# Shaping a nanobody to the surface of archease

How does a protein hold on to a surface where oily and polar groups lie side by side? This site on archease, built from strands and loops, mixes a tryptophan and a proline with hydroxyls, charges and exposed backbone. A binder must cover the nonpolar parts while replacing the hydrogen bonds that the polar parts make with water.

The target sequence is: MYYLDHTADVQLHSWGDTLEEAFEQIVMAMFGYMTDIETVQPSTTIEVEAEGHDMLSLLYNFMDEWLYQFSAEMFFIPREMKVIHMDRVNYKIRSIGWGEQFDLDKHPQGTEVKAITYSAMQIHEDEKPQIFVIIDI

The starting nanobody is: QVQLQESGGGLVQPGGSLRLSCIASGRTDGLSSMGWFRQVPGKERTFVSGIIVLLDKTYYVNSVKGRFTISRDRAKNTVYLQMNSLKPEDTAVYYCAAQGYSPSSRYWGQGTQVTVSS

All structures and binding outcomes here are computational predictions, not measurements. Numbering runs sequentially along each chain, with no antibody numbering scheme, and residues belong to the binder unless assigned to the target. Each design is compared with the working design, the best so far.

## Leu54Gly + Tyr59Phe + Arg106Ile

In CDR2, Leu54 rests on target Trp98, while Tyr59 lies against target Pro42, Arg79 and Glu80, hydrogen bonding to the last. Arg106 in CDR3 bonds to the backbone of target Ser43. Do these substitutions weaken the hold?

Yes, the predicted hold is far weaker, and no reliable pose emerges. Removing a nonpolar contact and two hydrogen-bonding groups together may be too much, though their costs cannot be separated.

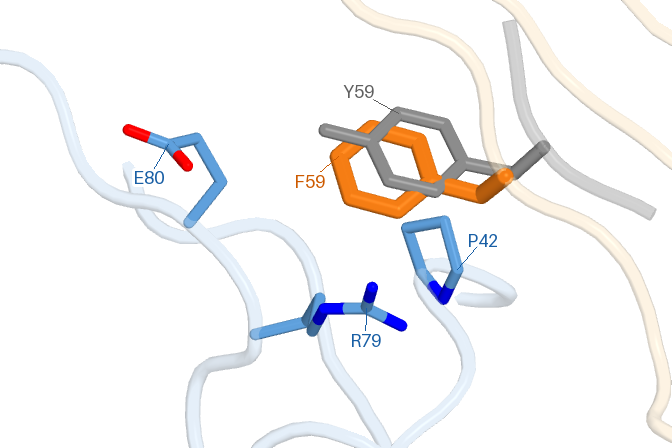
Tyr59Phe beside target Pro42, Arg79 and Glu80, with the old side chain gray, the new one orange and target residues blue. These views use one predicted model apiece and draw its polar contacts as dashes; only those that persist from model to model count as bonds in the text.

## Ile52Thr + Gly100Ser

Ile52 in CDR2 spans target Pro42, Glu80 and Trp98, whereas Gly100 in CDR3 only grazes target Thr45. Would these substitutions tighten or loosen the grip?

They are predicted to loosen it greatly, leaving the placement uncertain. Threonine probably covers the proline and tryptophan less well, although replacing glycine could also strain CDR3.

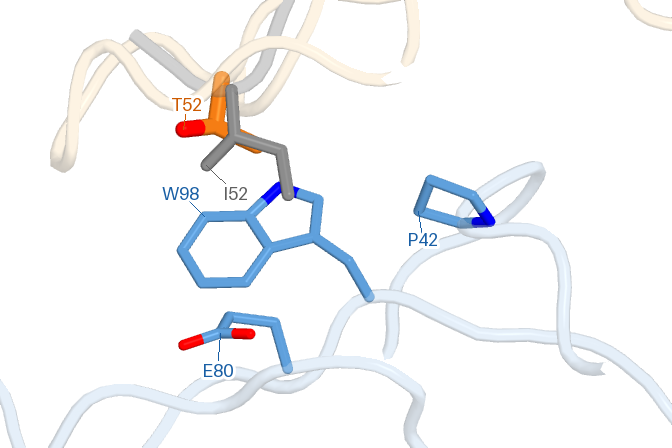
Ile52Thr with target Pro42, Glu80 and Trp98.

## Val53Leu + Gln99His

Val53 in CDR2 has no lasting contact with the target, and Gln99 in CDR3 leans on target Thr45. Does this variant bind more tightly than the working design?

Yes, predicted binding is tighter, and this becomes the working design. His99 lies against target Thr44 and Thr45 and hydrogen bonds to the backbone of target Ser43. Satisfying that exposed backbone is a plausible reason, though Leu53, still without steady contact, could help indirectly.

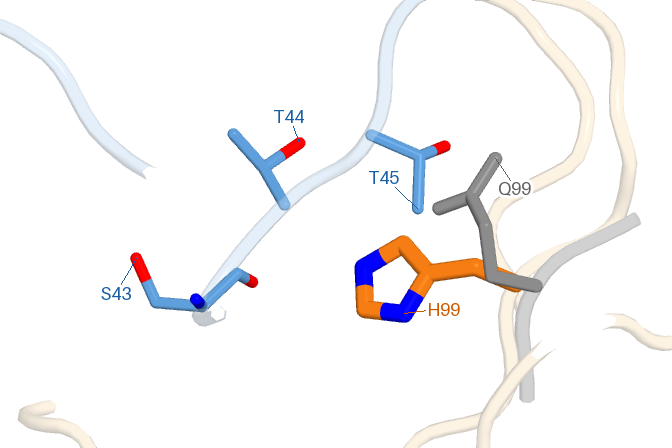
Gln99His with target Ser43, Thr44 and Thr45.

## Tyr59Phe + Arg106Asn

Tyr59 still meets target Pro42, Arg79 and Glu80, and Arg106 the backbone of target Ser43. Does trimming both reduce the hold?

Yes, the computed hold falls steeply, with no dependable pose. Phenylalanine lacks the hydroxyl that bonds to target Glu80, and asparagine has less reach than arginine. Either could matter.

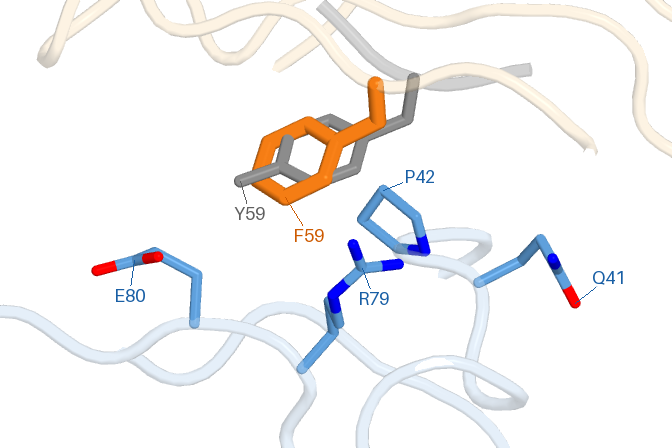
Tyr59Phe with target Gln41, Pro42, Arg79 and Glu80.

## Ser33Phe + His99Thr

Ser33 in CDR1 just brushes target Thr45 and Trp98, while His99 contacts target Ser43 through Thr45. Would this pair tighten or loosen the grip?

It tightens the modelled grip, and both substitutions are carried forward. Phe33 settles on target Pro42 and Ser43, and Thr99 keeps the backbone bond. Ser32 shifts from target Trp98 to Thr45, and Arg106 gains a bond to target Thr44. Aromatic rings pack well on proline, and a smaller residue at 99 may make room for this one.

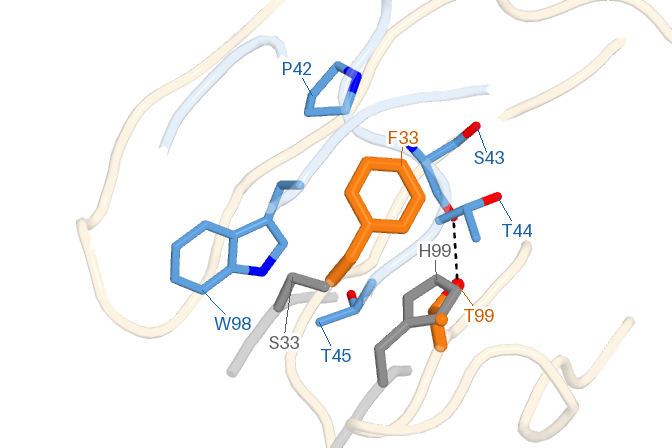
Ser33Phe and His99Thr with target Pro42, Ser43, Thr44, Thr45 and Trp98.

## Ser32Trp + Leu55Arg + Tyr101Leu

Ser32 in CDR1 hydrogen bonds to target Thr45, Leu55 in CDR2 touches target Trp98, and Tyr101 in CDR3 covers target Thr45 and Ile96. Does this variant bind more tightly?

No, predicted binding is far weaker, and the nanobody cannot be placed with confidence. Tryptophan may not fit the serine's space, but a new charge and a lost aromatic ring are also suspects.

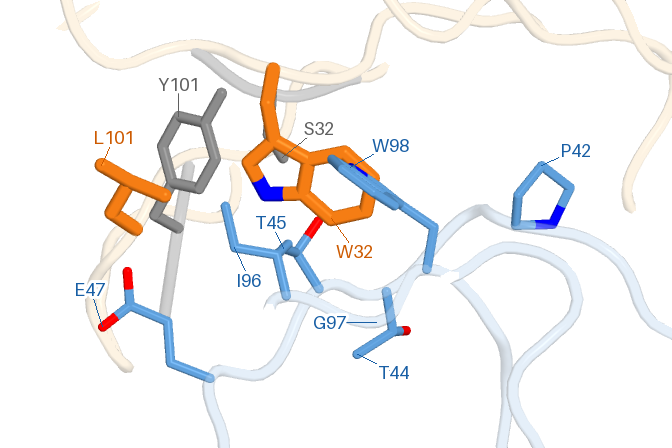
Ser32Trp and Tyr101Leu, laid onto the earlier design's pose, near target Pro42, Thr45, Ile96 and Trp98.

## Phe33Leu + Pro103Gly

Phe33 covers target Pro42 and Ser43, and Pro103 in CDR3 sits against target Ile46 and Met74. Do these smaller residues reduce the hold?

Yes, the predicted hold is reduced. Leu33 contacts target Thr44 and Trp98 instead, Gly103 merely skims target Thr45, and Thr99 loses its backbone bond. Giving up two nonpolar contacts may let the interface slip.

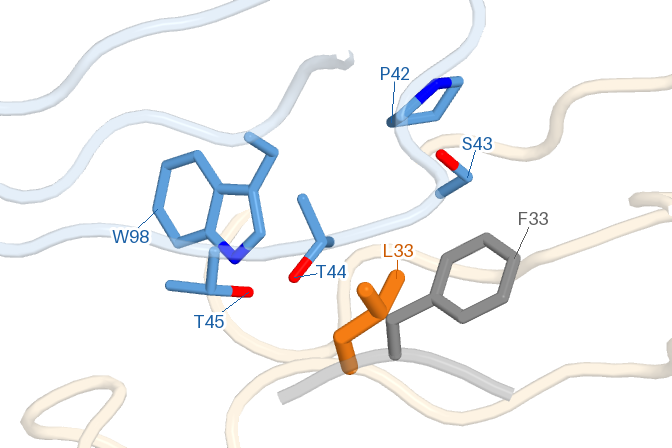
Phe33Leu with target Pro42, Ser43, Thr44, Thr45 and Trp98.

## Phe33Tyr + Leu55Ile

With Phe33 on target Pro42 and Ser43, and Leu55 on target Trp98, would two conservative substitutions tighten or loosen the grip?

They loosen it sharply in the prediction. Tyr33 hardly reaches target Pro42, Ile55 lies against target Glu80 and Lys82, and the bond from Thr99 disappears. The added hydroxyl may have no room, displacing the ring.

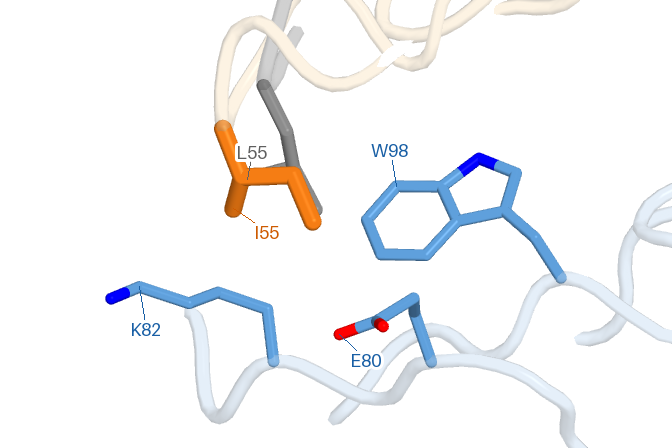
Leu55Ile with target Glu80, Lys82 and Trp98.

## Gly100Leu + Pro103Gly + Arg106Ile

Gly100 grazes target Thr45, Pro103 rests on target Ile46 and Met74, and Arg106 bonds to target Ser43 and Thr44. Does this reworked CDR3 bind more tightly?

No, predicted binding is essentially unchanged, and the working design stays. None of the new residues makes much contact, though Ser32 gains a bond to target Trp98. The contacts do not readily explain this tolerance. It does cast suspicion on the substitutions that earlier accompanied Pro103Gly and Arg106Ile, notably Phe33Leu and Tyr59Phe.

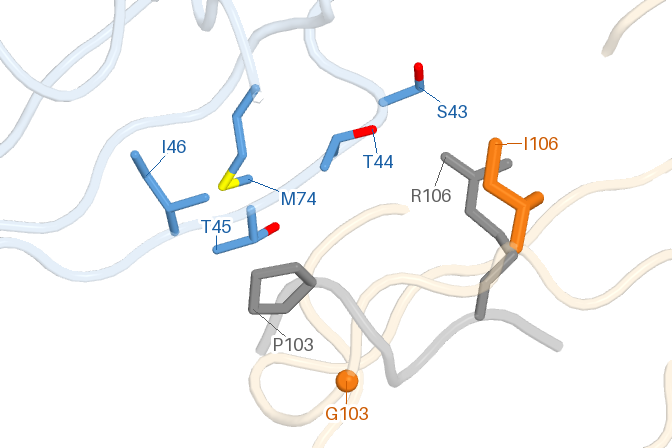
Pro103Gly and Arg106Ile with target Ser43, Thr44, Thr45, Ile46 and Met74.

## Leu55Ile + Thr99Ser + Ser102Asp

Leu55 touches target Trp98, Thr99 bonds to the backbone of target Ser43, and Ser102 in CDR3 brushes target Thr45. Do these substitutions weaken the hold?

No, the predicted hold becomes firmer, and all three enter the working design. Ile55 packs against target Glu80, Ser99 keeps the bond, Asp102 stays peripheral, and Ser32 adds a bond to target Trp98. Small adjustments of fit may be responsible. Since isoleucine is acceptable here, Tyr33 looks the likelier cause of the earlier loss.

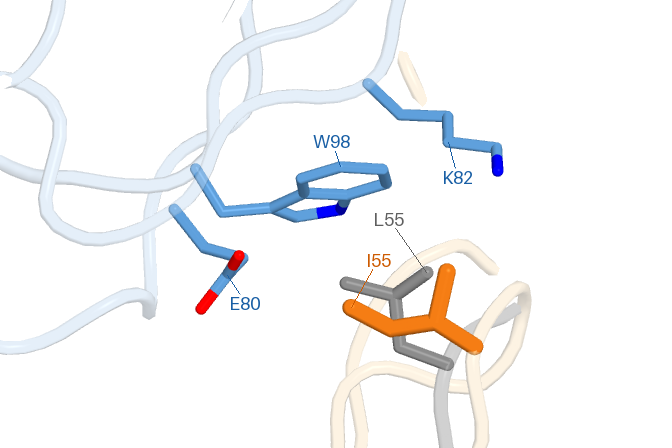
Leu55Ile with target Glu80, Lys82 and Trp98.

## Phe33His + Ser99Tyr

Phe33 and Ser99 both meet target Ser43, and the ring also covers target Pro42. Would these substitutions tighten or loosen the grip?

They are expected to loosen it severely, and no trustworthy pose remains. Histidine is a more polar cover for proline, and tyrosine may crowd a space the two positions share.

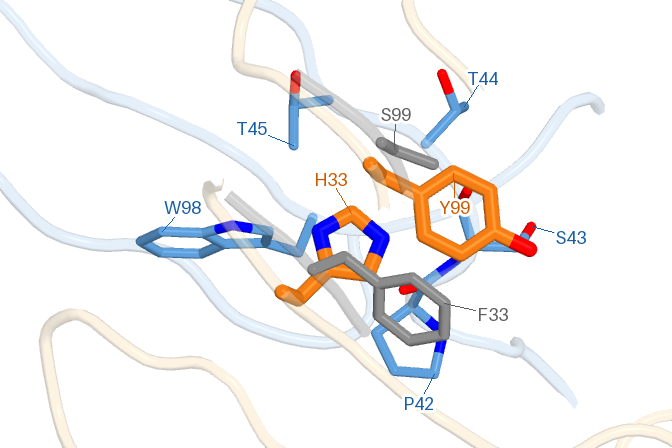
Phe33His and Ser99Tyr with target Pro42, Ser43, Thr44, Thr45 and Trp98.

## Phe33Leu + Leu54Met

Phe33 lies on target Pro42 and Ser43, and Leu54 on target Trp98. Does a variant with more flexible side chains here bind more tightly?

No, computed binding is weaker. Both reach further, Leu33 adding target Thr44 and Trp98, and Met54 adding target Lys82, Ile84 and Ile96. Yet Ser99 loses its bond, and framework residues Phe37 and Phe47 lose contact with target Ser43 and Pro42 respectively. Wider contact apparently cannot make up for poorer seating on this loop.

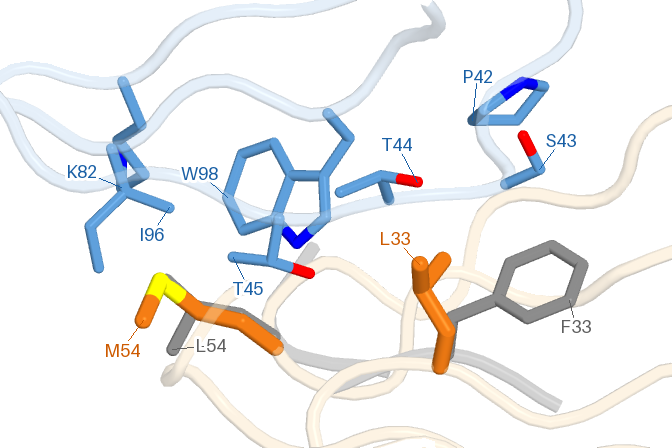
Phe33Leu and Leu54Met with target Pro42, Ser43, Thr44, Thr45, Lys82, Ile96 and Trp98.

## Phe33Thr + Tyr59Arg

Phe33 and Tyr59 both touch target Pro42, and Tyr59 also meets target Arg79 and bonds to target Glu80. Does replacing both rings reduce the hold?

Yes, the predicted hold is greatly reduced. Thr33 makes only glancing contact, and Ser99 loses its bond. Arg59 forms a salt bridge with target Glu80 but sits close to target Arg79, so repulsion may offset the attraction.

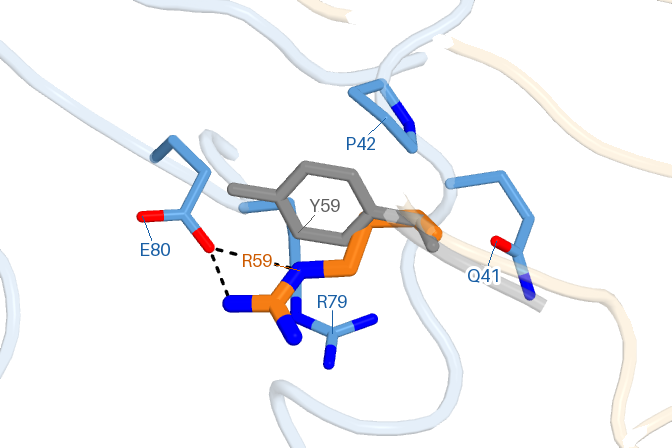
Tyr59Arg with target Gln41, Pro42, Arg79 and Glu80.

## Ser32Ala + Ile55Thr

Ser32 hydrogen bonds to target Thr45 and Trp98, and Ile55 leans on target Glu80. Would shrinking them tighten or loosen the grip?

The modelled grip loosens markedly. Ala32 still touches target Thr45 and bonds to target Trp98 through backbone, but the bond to Thr45 is gone, and Thr55 has no stable contact. The missing hydroxyl and lost packing probably share the blame.

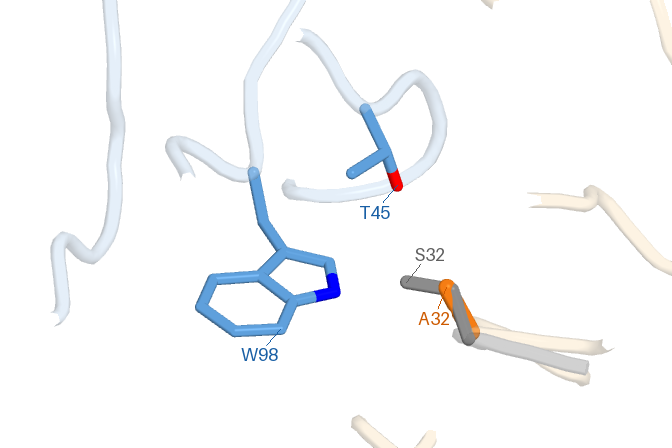
Ser32Ala with target Thr45 and Trp98.

## Ile52Tyr + Leu54Phe

Ile52 spans target Pro42, Glu80 and Trp98, and Leu54 also rests on that tryptophan. Does a variant with two rings here bind more tightly?

No, predicted binding is much weaker, without a credible pose. The rings may be too bulky for a space that suits branched aliphatic side chains.

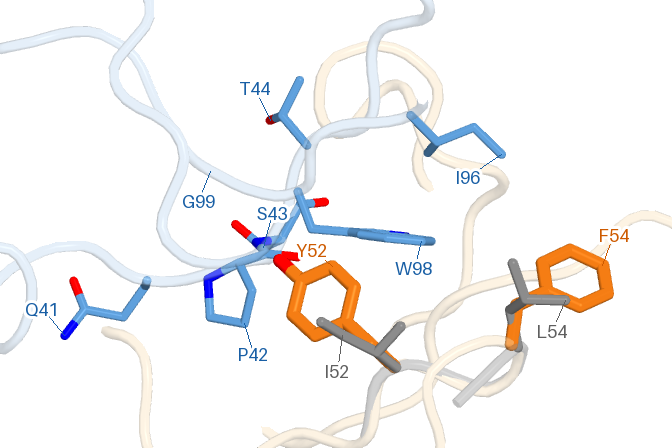
Ile52Tyr and Leu54Phe, laid onto the earlier design's pose, near target Pro42, Ser43, Ile96 and Trp98.

## The resulting nanobody

The best design carries Ser33Phe + Val53Leu + Leu55Ile + Gln99Ser + Ser102Asp. It is predicted to bind far better than the start, with a confidently modelled interface.

Its sequence is: QVQLQESGGGLVQPGGSLRLSCIASGRTDGLSFMGWFRQVPGKERTFVSGIILLIDKTYYVNSVKGRFTISRDRAKNTVYLQMNSLKPEDTAVYYCAASGYDPSSRYWGQGTQVTVSS

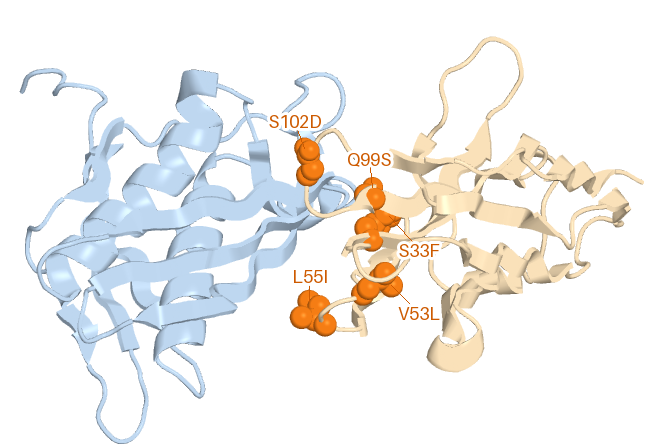
The final complex, with the target pale blue, the binder pale orange and side chains that differ from the start as orange spheres.

## What this target wants

The predictions favor nonpolar cover for target Pro42, Ser43 and Trp98: phenylalanine at 33, supported by Phe37 and Phe47, and branched aliphatic residues at 52 and 54. Around target Glu80 they favor Ile55, the salt bridge from Lys57, and Tyr59 with its hydroxyl. Small hydrogen-bonding side chains suit 32 and 99, facing target Thr45 and the Ser43 backbone, while Tyr101 covers target Thr45 and Ile96. Positions 100, 103 and 106 appear more forgiving.

Because substitutions always came in groups, the warnings are inferences. The predictions discourage replacing Phe33 or Tyr59, even with close relatives, putting large rings at 32, 52, 54 or 99, introducing threonine at 52 or 55, and bringing positive charge close to target Arg79.